Scientist: The target is V-type ATP synthase subunit F from Nitrososphaerota: MKIFTVGSKSFVTSFQLAGVPGIISESPQKALEDIKKLTDDSDVGLVLVSDDITESINDELTALRAEKSTLVFALPATGSEKTEVDYRVMLKKILGV

The starting binder is a nanobody: QVQLQESGGGLVQAGGSLRLSCAASGSGVSIRVAGWYRQAPGKQRELVAAIARSGTTNYANSVKGRFTISRDNAANTVYLQMNSLKPEDTAVYYCNVYIIKEGYSLEHYWGQGTQVTVSS

The predicted pose of the binder on its target:
Amino acid sequence: MKIFTVGSKSFVTSFQLAGVPGIISESPQKALEDIKKLTDDSDVGLVLVSDDITESINDELTALRAEKSTLVFALPATGSEKTEVDYRVMLKKILGV
Amino acid sequence: QVQLQESGGGLVQAGGSLRLSCAASGSGVSIRVAGWYRQAPGKQRELVAAIARSGTTNYANSVKGRFTISRDNAANTVYLQMNSLKPEDTAVYYCNVYIIKEGYSLEHYWGQGTQVTVSS
């Protein structure tokens, strides 16, 4: 199974530099469509999404998480009030590199 | 092979607390991402909480502020602390863990489930 990302260009591009494929989604509604497509793909085991997108589609994402066994995991996209988050470092911890 | 041992379920009065545990064992096993799902009779399975190795957490809105997911990386164990339990929390709870194998191949494993029953 594979890991995929869905989010803004900066989010997806940062993970692509670490070797994780992704779909750049320009809007929350496109992101939902892309997430749904990925959760229907038997080769996809984990979908990483930016949390700024998930807040806009929370109800739809909750329903998707109930229907699909594929884990959709939200990560900080912009951070909160803290310093910037390095998504490559976070992904390395998940991948074990 | 990876084996999961779930524990901590049971019968509890509303307002009470339970702590679920999911311990992974096997040669070279290291949990990367883990979660708890629950399924009530006649309902679809739903994500309750998930945690990454970094400590980043996700929660279902229905459990935020009441449930806390945590992990002990040295013990390859994931916990779900459930406080302020309600009858609506009654379900079978399943641990789901993700490990990474050679070549960044992702595998996931499900526990057998543990019953949580909250009496009114």

Where do they meet?

Colleague: Numbering each chain sequentially, the binder's CDR2 covers target F73 and I94, its CDR3 reaches target M1, I3, L46 and L95, and its framework meets target R65, A66 and L71. All structures and outcomes here are computed, not measured, with each effect drawn from comparing predicted interfaces.

Scientist: What are the binder substitutions S54K and Y104D likely to do to binding?

Colleague: Likely diminish it. Binder S54 grazes target K93, and Y104 rests on target L95 and V97; the variant has no reliable pose. Lysine beside lysine, or aspartate against hydrocarbon, could be responsible.

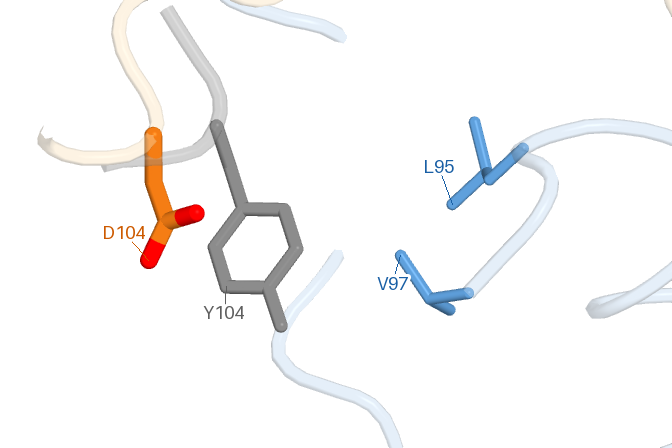
Y104D beside target L95 and V97, with the old side chain gray, the new orange and the target blue. These views use one predicted model apiece and draw its polar contacts as dashes; the text counts only contacts that most of the models share.

Scientist: Does R53Y lose or gain affinity relative to the start?

Colleague: It gains predicted affinity and becomes the running best. Arginine only brushes target K93. Tyrosine lies against target L95 and G96, with backbone hydrogen bonds to K93 and I94. The ring may help settle CDR2 against this helix end.

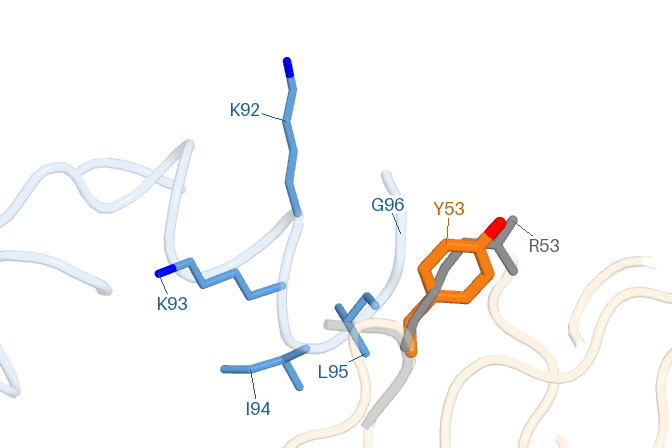
R53Y beside target K93, I94, L95 and G96.

Scientist: Any binding benefit from I51V with I100R?

Colleague: None; they're a predicted liability. Binder I51 hardly reaches target F73, while I100 contacts target L95. The variant can't be placed confidently, but arginine's charge may suit that nonpolar spot poorly.

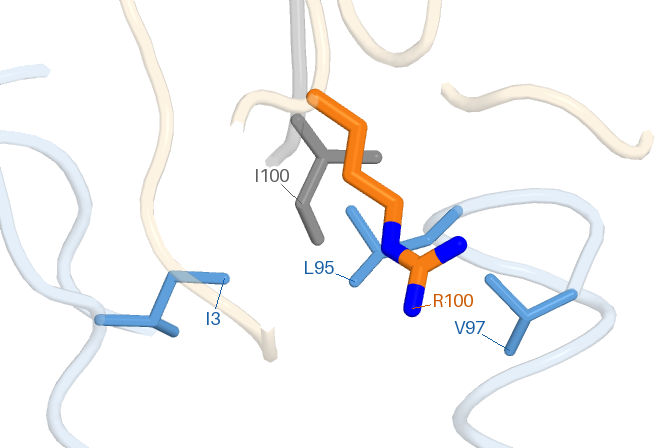
I100R beside target I3, L95 and V97.

Scientist: Any binding penalty from A50N, I100P and Y104P?

Colleague: Yes, a large predicted one, with no dependable pose. Binder A50 sits on target L71 and F73, and the other two share target L95. Asparagine adds polarity at a hydrophobic patch, and two prolines could distort CDR3.

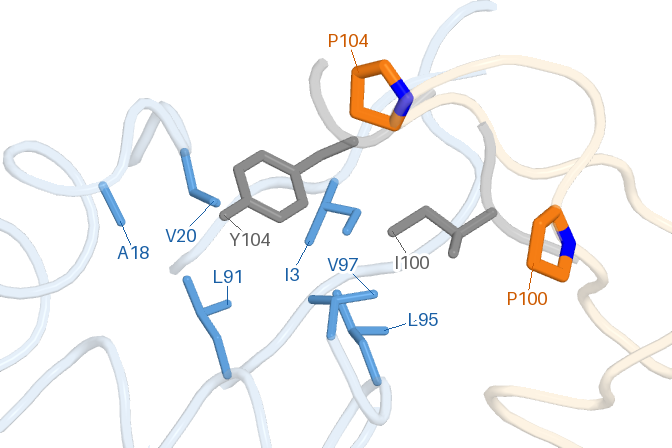
Y104P and I100P, overlaid on the earlier pose, near target V20, L91, L95 and V97.

Scientist: If the running best acquires L106I, which direction would binding move?

Colleague: Upward, the prediction says, so it's kept. This CDR3 residue retains its backbone hydrogen bond to target M1 and contacts with I3, G45 and L46, and adds K2. Beta-branched isoleucine may favor an extended backbone alongside that strand.

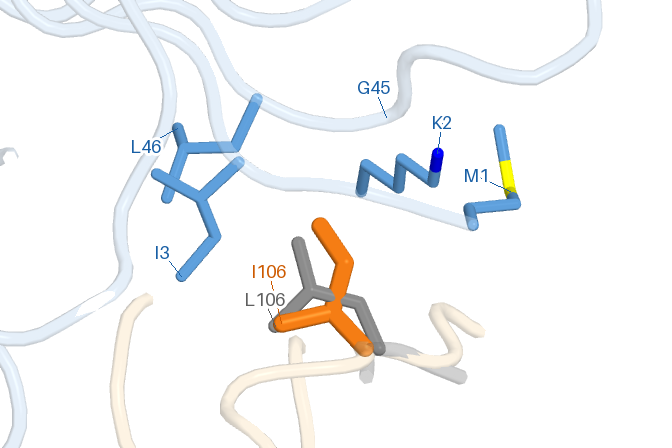
L106I beside target M1, K2, I3, G45 and L46.

Scientist: What are A52L, I100L and H108A likely to do?

Colleague: They're expected to enhance binding, and all carry forward. Binder L52 still meets target F73 and I94, L100 still meets target L95, and A108 largely releases target M1. Leucine may fill the space at 52 better than alanine, though its contribution isn't isolated.

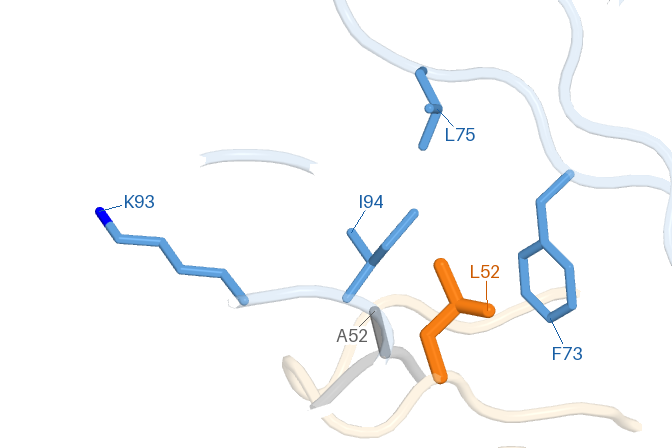
A52L beside target F73, L75 and I94.

Scientist: Does I51P with Y98L lose or gain affinity?

Colleague: It loses heavily in the prediction, leaving no trustworthy pose. Binder I51 skims target F73; Y98 contacts target L71 and hydrogen-bonds to the G45 backbone. Proline could disrupt the strand entering CDR2, but this trial can't separate the substitutions.

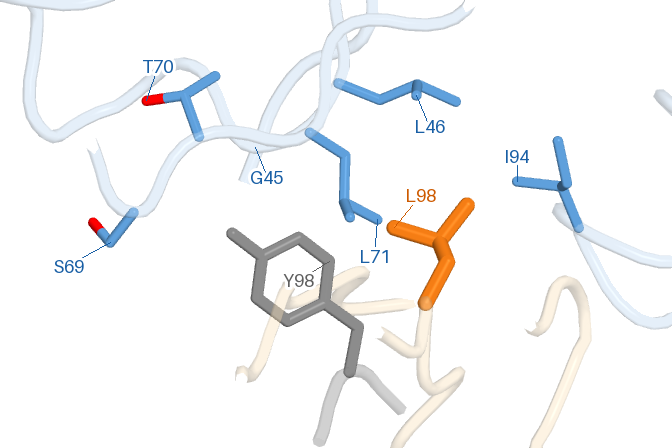
Y98L beside target G45, L46 and L71.

Scientist: Any benefit from S54N with I106A?

Colleague: None; they're a severe predicted liability. Binder S54 and I106 make backbone hydrogen bonds to target K93 and M1, respectively. The variant's placement is uncertain, but alanine probably sacrifices much of isoleucine's packing.

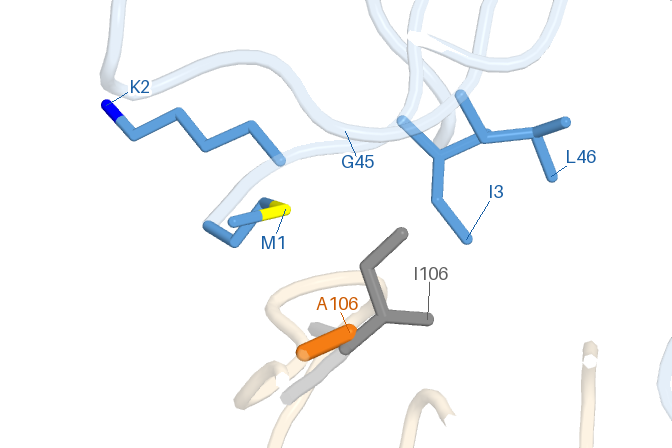
I106A beside target M1, K2, I3 and G45.

Scientist: Any penalty from A34D with Y53W?

Colleague: Yes, a steep predicted penalty, without a clear pose. Binder A34 lies just within reach of target L71, and Y53 covers target L95 and G96. Aspartate might bury a charge, or tryptophan might be too bulky.

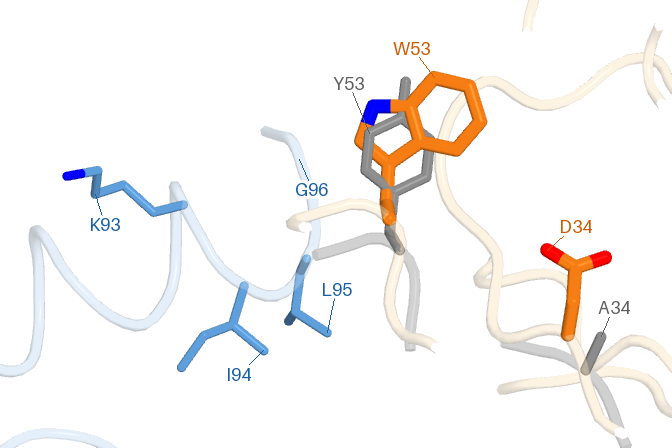
Y53W and A34D, with target K93, I94, L95 and G96.

Scientist: With N58L, which way would binding move?

Colleague: Downward, as modelled. Both CDR2 side chains touch target R65 and F73, but leucine loses asparagine's hydrogen bond to the target V72 backbone. That strand edge seems to want a polar partner.

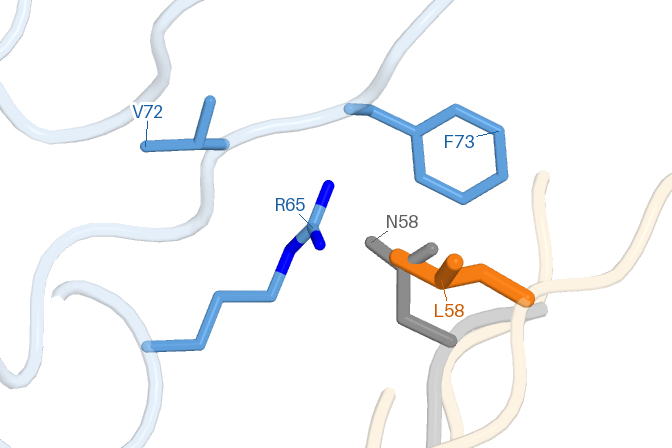
N58L beside target R65, V72 and F73.

Scientist: What are S54D and T57N likely to do?

Colleague: They're predicted to enhance binding, so both stay. Binder 54 trades a backbone hydrogen bond with target K93 for packing against it, while 57 remains peripheral. Binder N58 gains hydrogen bonds to target R65 and A74, losing that to V72. Aspartate may complement lysine's charge, though no salt bridge appears.

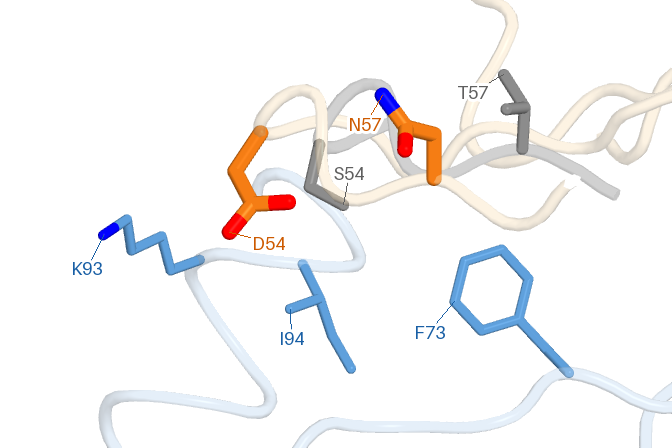
S54D and T57N near target F73, K93 and I94.

Scientist: Does S105D lose or gain affinity?

Colleague: Neither appreciably, as modelled, so serine stays. Its hydrogen bond to the target M1 backbone gives way to a salt bridge with target K2, perhaps an even exchange.

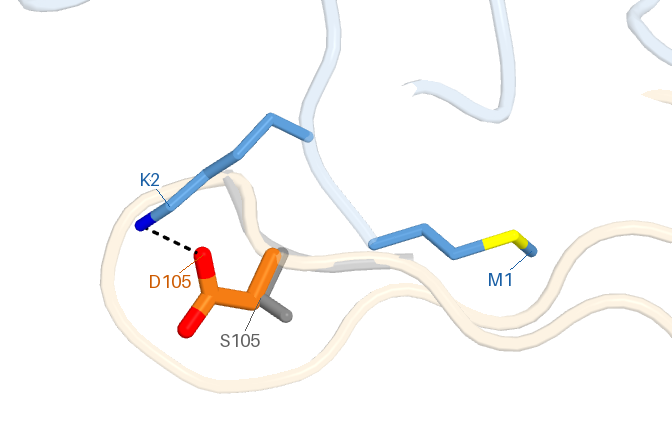
S105D beside target M1 and K2.

Scientist: Any benefit from S105G?

Colleague: None; it's a major predicted liability, with no reliable pose. Glycine has no side chain to engage target M1 or K2, and its flexibility may loosen CDR3.

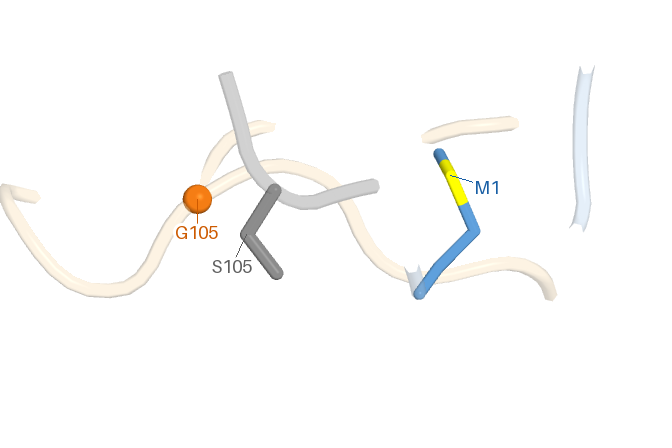
S105G beside target M1.

Scientist: Any penalty from S30R with Y98L?

Colleague: None; it's a predicted bonus, and both carry forward. Binder 30 makes no lasting contact either way. L98 gives up target G45 but keeps L71, while binder V33 gains target L46 and F73. The smaller residue may let its neighbors settle. This also suggests proline was the trouble in the I51P trial.

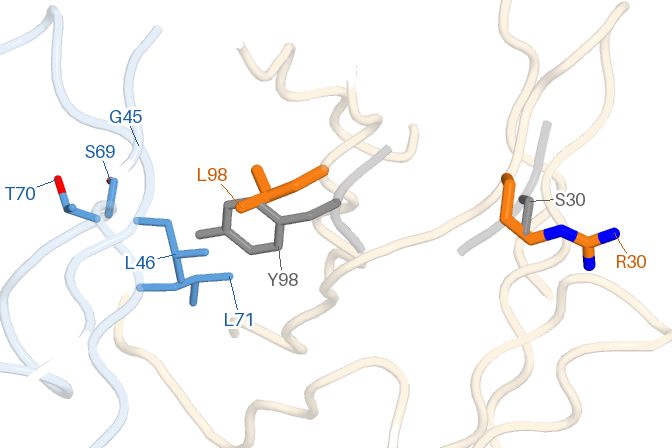
Y98L and S30R, with target G45, L46 and L71.

Scientist: If the running best acquires L52I and L100Y, where would binding go?

Colleague: Sharply downward, by the prediction. Binder 52 still contacts target F73 and I94, and Y100 rests on target L95 and V97, which leucine only grazes by now. These contacts don't explain the drop.

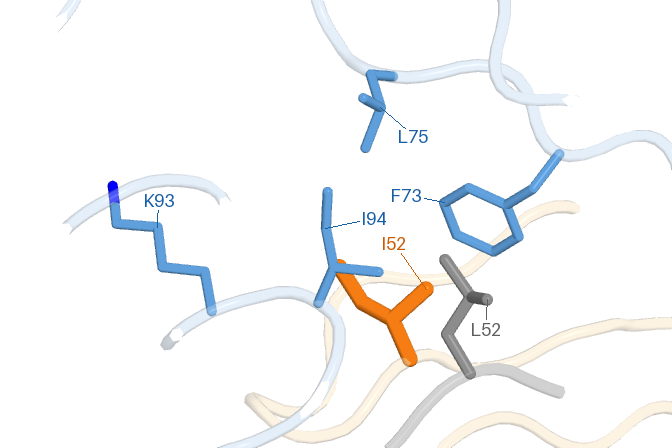
L52I beside target F73, L75 and I94.

Scientist: What are R30I, V33P and I106L likely to do?

Colleague: They're expected to diminish binding greatly, with no convincing pose. Binder R30 has no steady partner, but V33 touches target L46 and F73, and I106 lines target M1 through I3. Proline may deform CDR1, and I106L undoes an earlier gain.

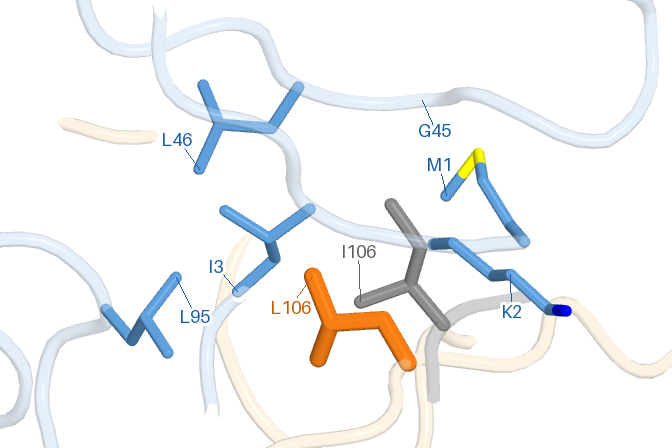
I106L beside target M1, K2, I3 and G45.

Scientist: Does R32F lose or gain affinity?

Colleague: It loses a great deal of predicted affinity. This CDR1 arginine hydrogen-bonds to the backbone of target L95 and G96. Phenylalanine instead contacts target I3, L46, M90, L91 and I94, while binder Y37 loses target S69 and L71. The new packing apparently can't repay those losses.

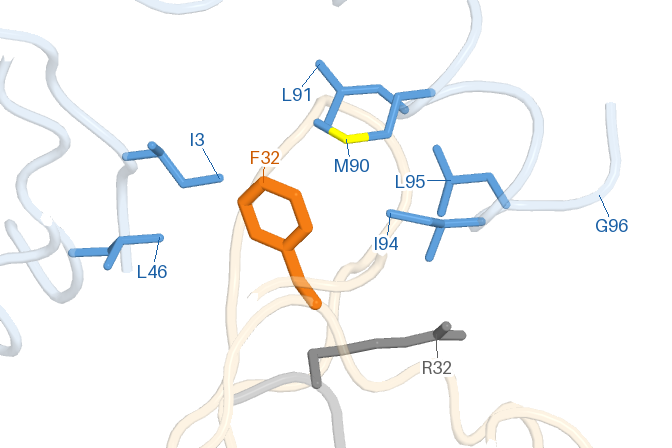
R32F among target I3, L46, L91, I94, L95 and G96.

Scientist: Any benefit from V33T with S105Y?

Colleague: None; they're a heavy predicted liability, and the pose is unresolved. Binder V33 lies against target L46 and F73, and S105 hydrogen-bonds to the target M1 backbone. Threonine may bury a hydroxyl among nonpolar residues, or tyrosine may crowd a spot that accepts serine and aspartate.

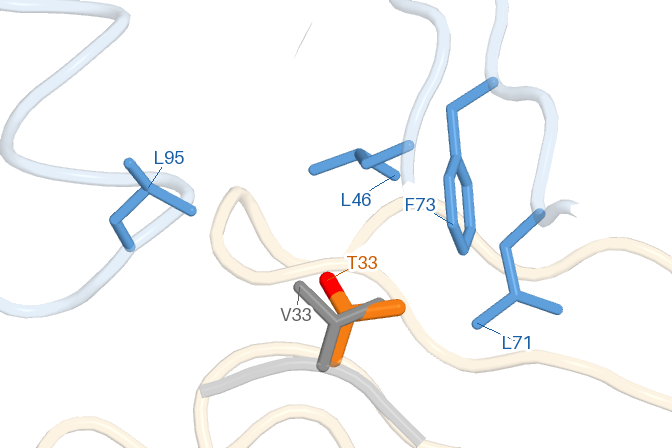
V33T, overlaid on the earlier pose, near target L46, L71, F73 and L95.

Scientist: Any penalty from Y53R with N58Q?

Colleague: Yes, a large predicted one. Binder R53 keeps tyrosine's contacts, and Q58 adds a hydrogen bond to target R65, so local contacts don't explain it. Elsewhere, binder V33 loses target F73, and binder L47 loses its backbone bond to target A66, which may contribute.

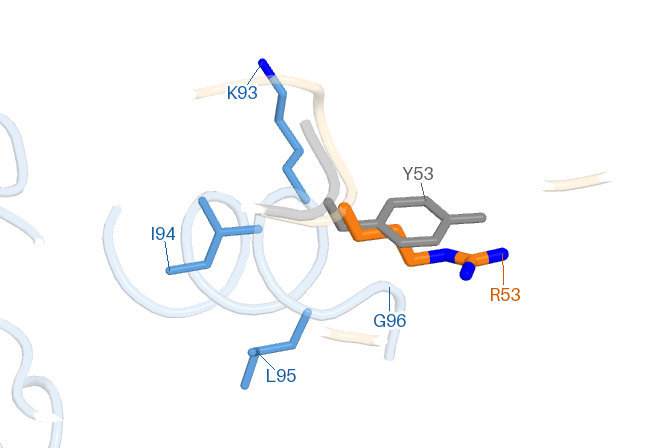
Y53R beside target K93, I94, L95 and G96.

Scientist: Which design is best overall?

Colleague: The one carrying S30R, A52L, R53Y, S54D, T57N, Y98L, I100L, L106I and H108A. It's predicted to bind far better than the start, with a confidently modelled interface: QVQLQESGGGLVQAGGSLRLSCAASGSGVRIRVAGWYRQAPGKQRELVAAILYDGTNNYANSVKGRFTISRDNAANTVYLQMNSLKPEDTAVYYCNVLILKEGYSIEAYWGQGTQVTVSS

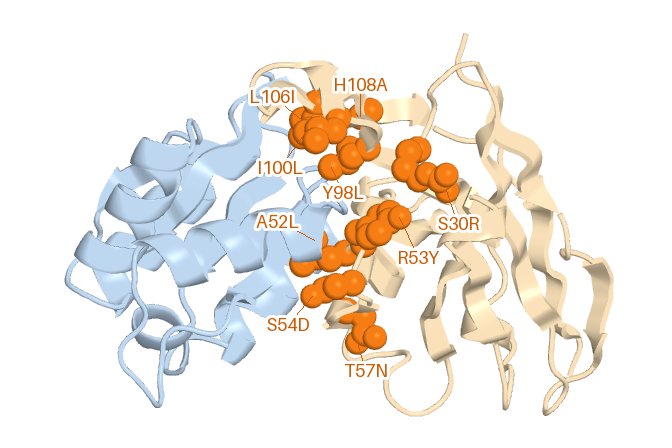
The final complex, with the target pale blue, the binder pale orange and the side chains that differ from the start as orange spheres.

Scientist: So what does this target want from a binder?

Colleague: The predictions favor nonpolar side chains over target L46, L71, F73 and I94, supplied by binder V33, A50, L52 and L98, with binder Y53 and Y104 against target L95. Along the target's first strand, they favor isoleucine at binder 106 and a small polar residue, serine or aspartate, at 105.

They also favor hydrogen-bonding partners for exposed target backbone: binder R32 for target L95 and G96, and binder N58 for target V72. Hydrophobic replacements at 32 and 58 fare worse, as does glycine at 105. Prolines in the binding loops and charges facing the nonpolar patches also look best avoided, though that evidence comes only from combined substitutions.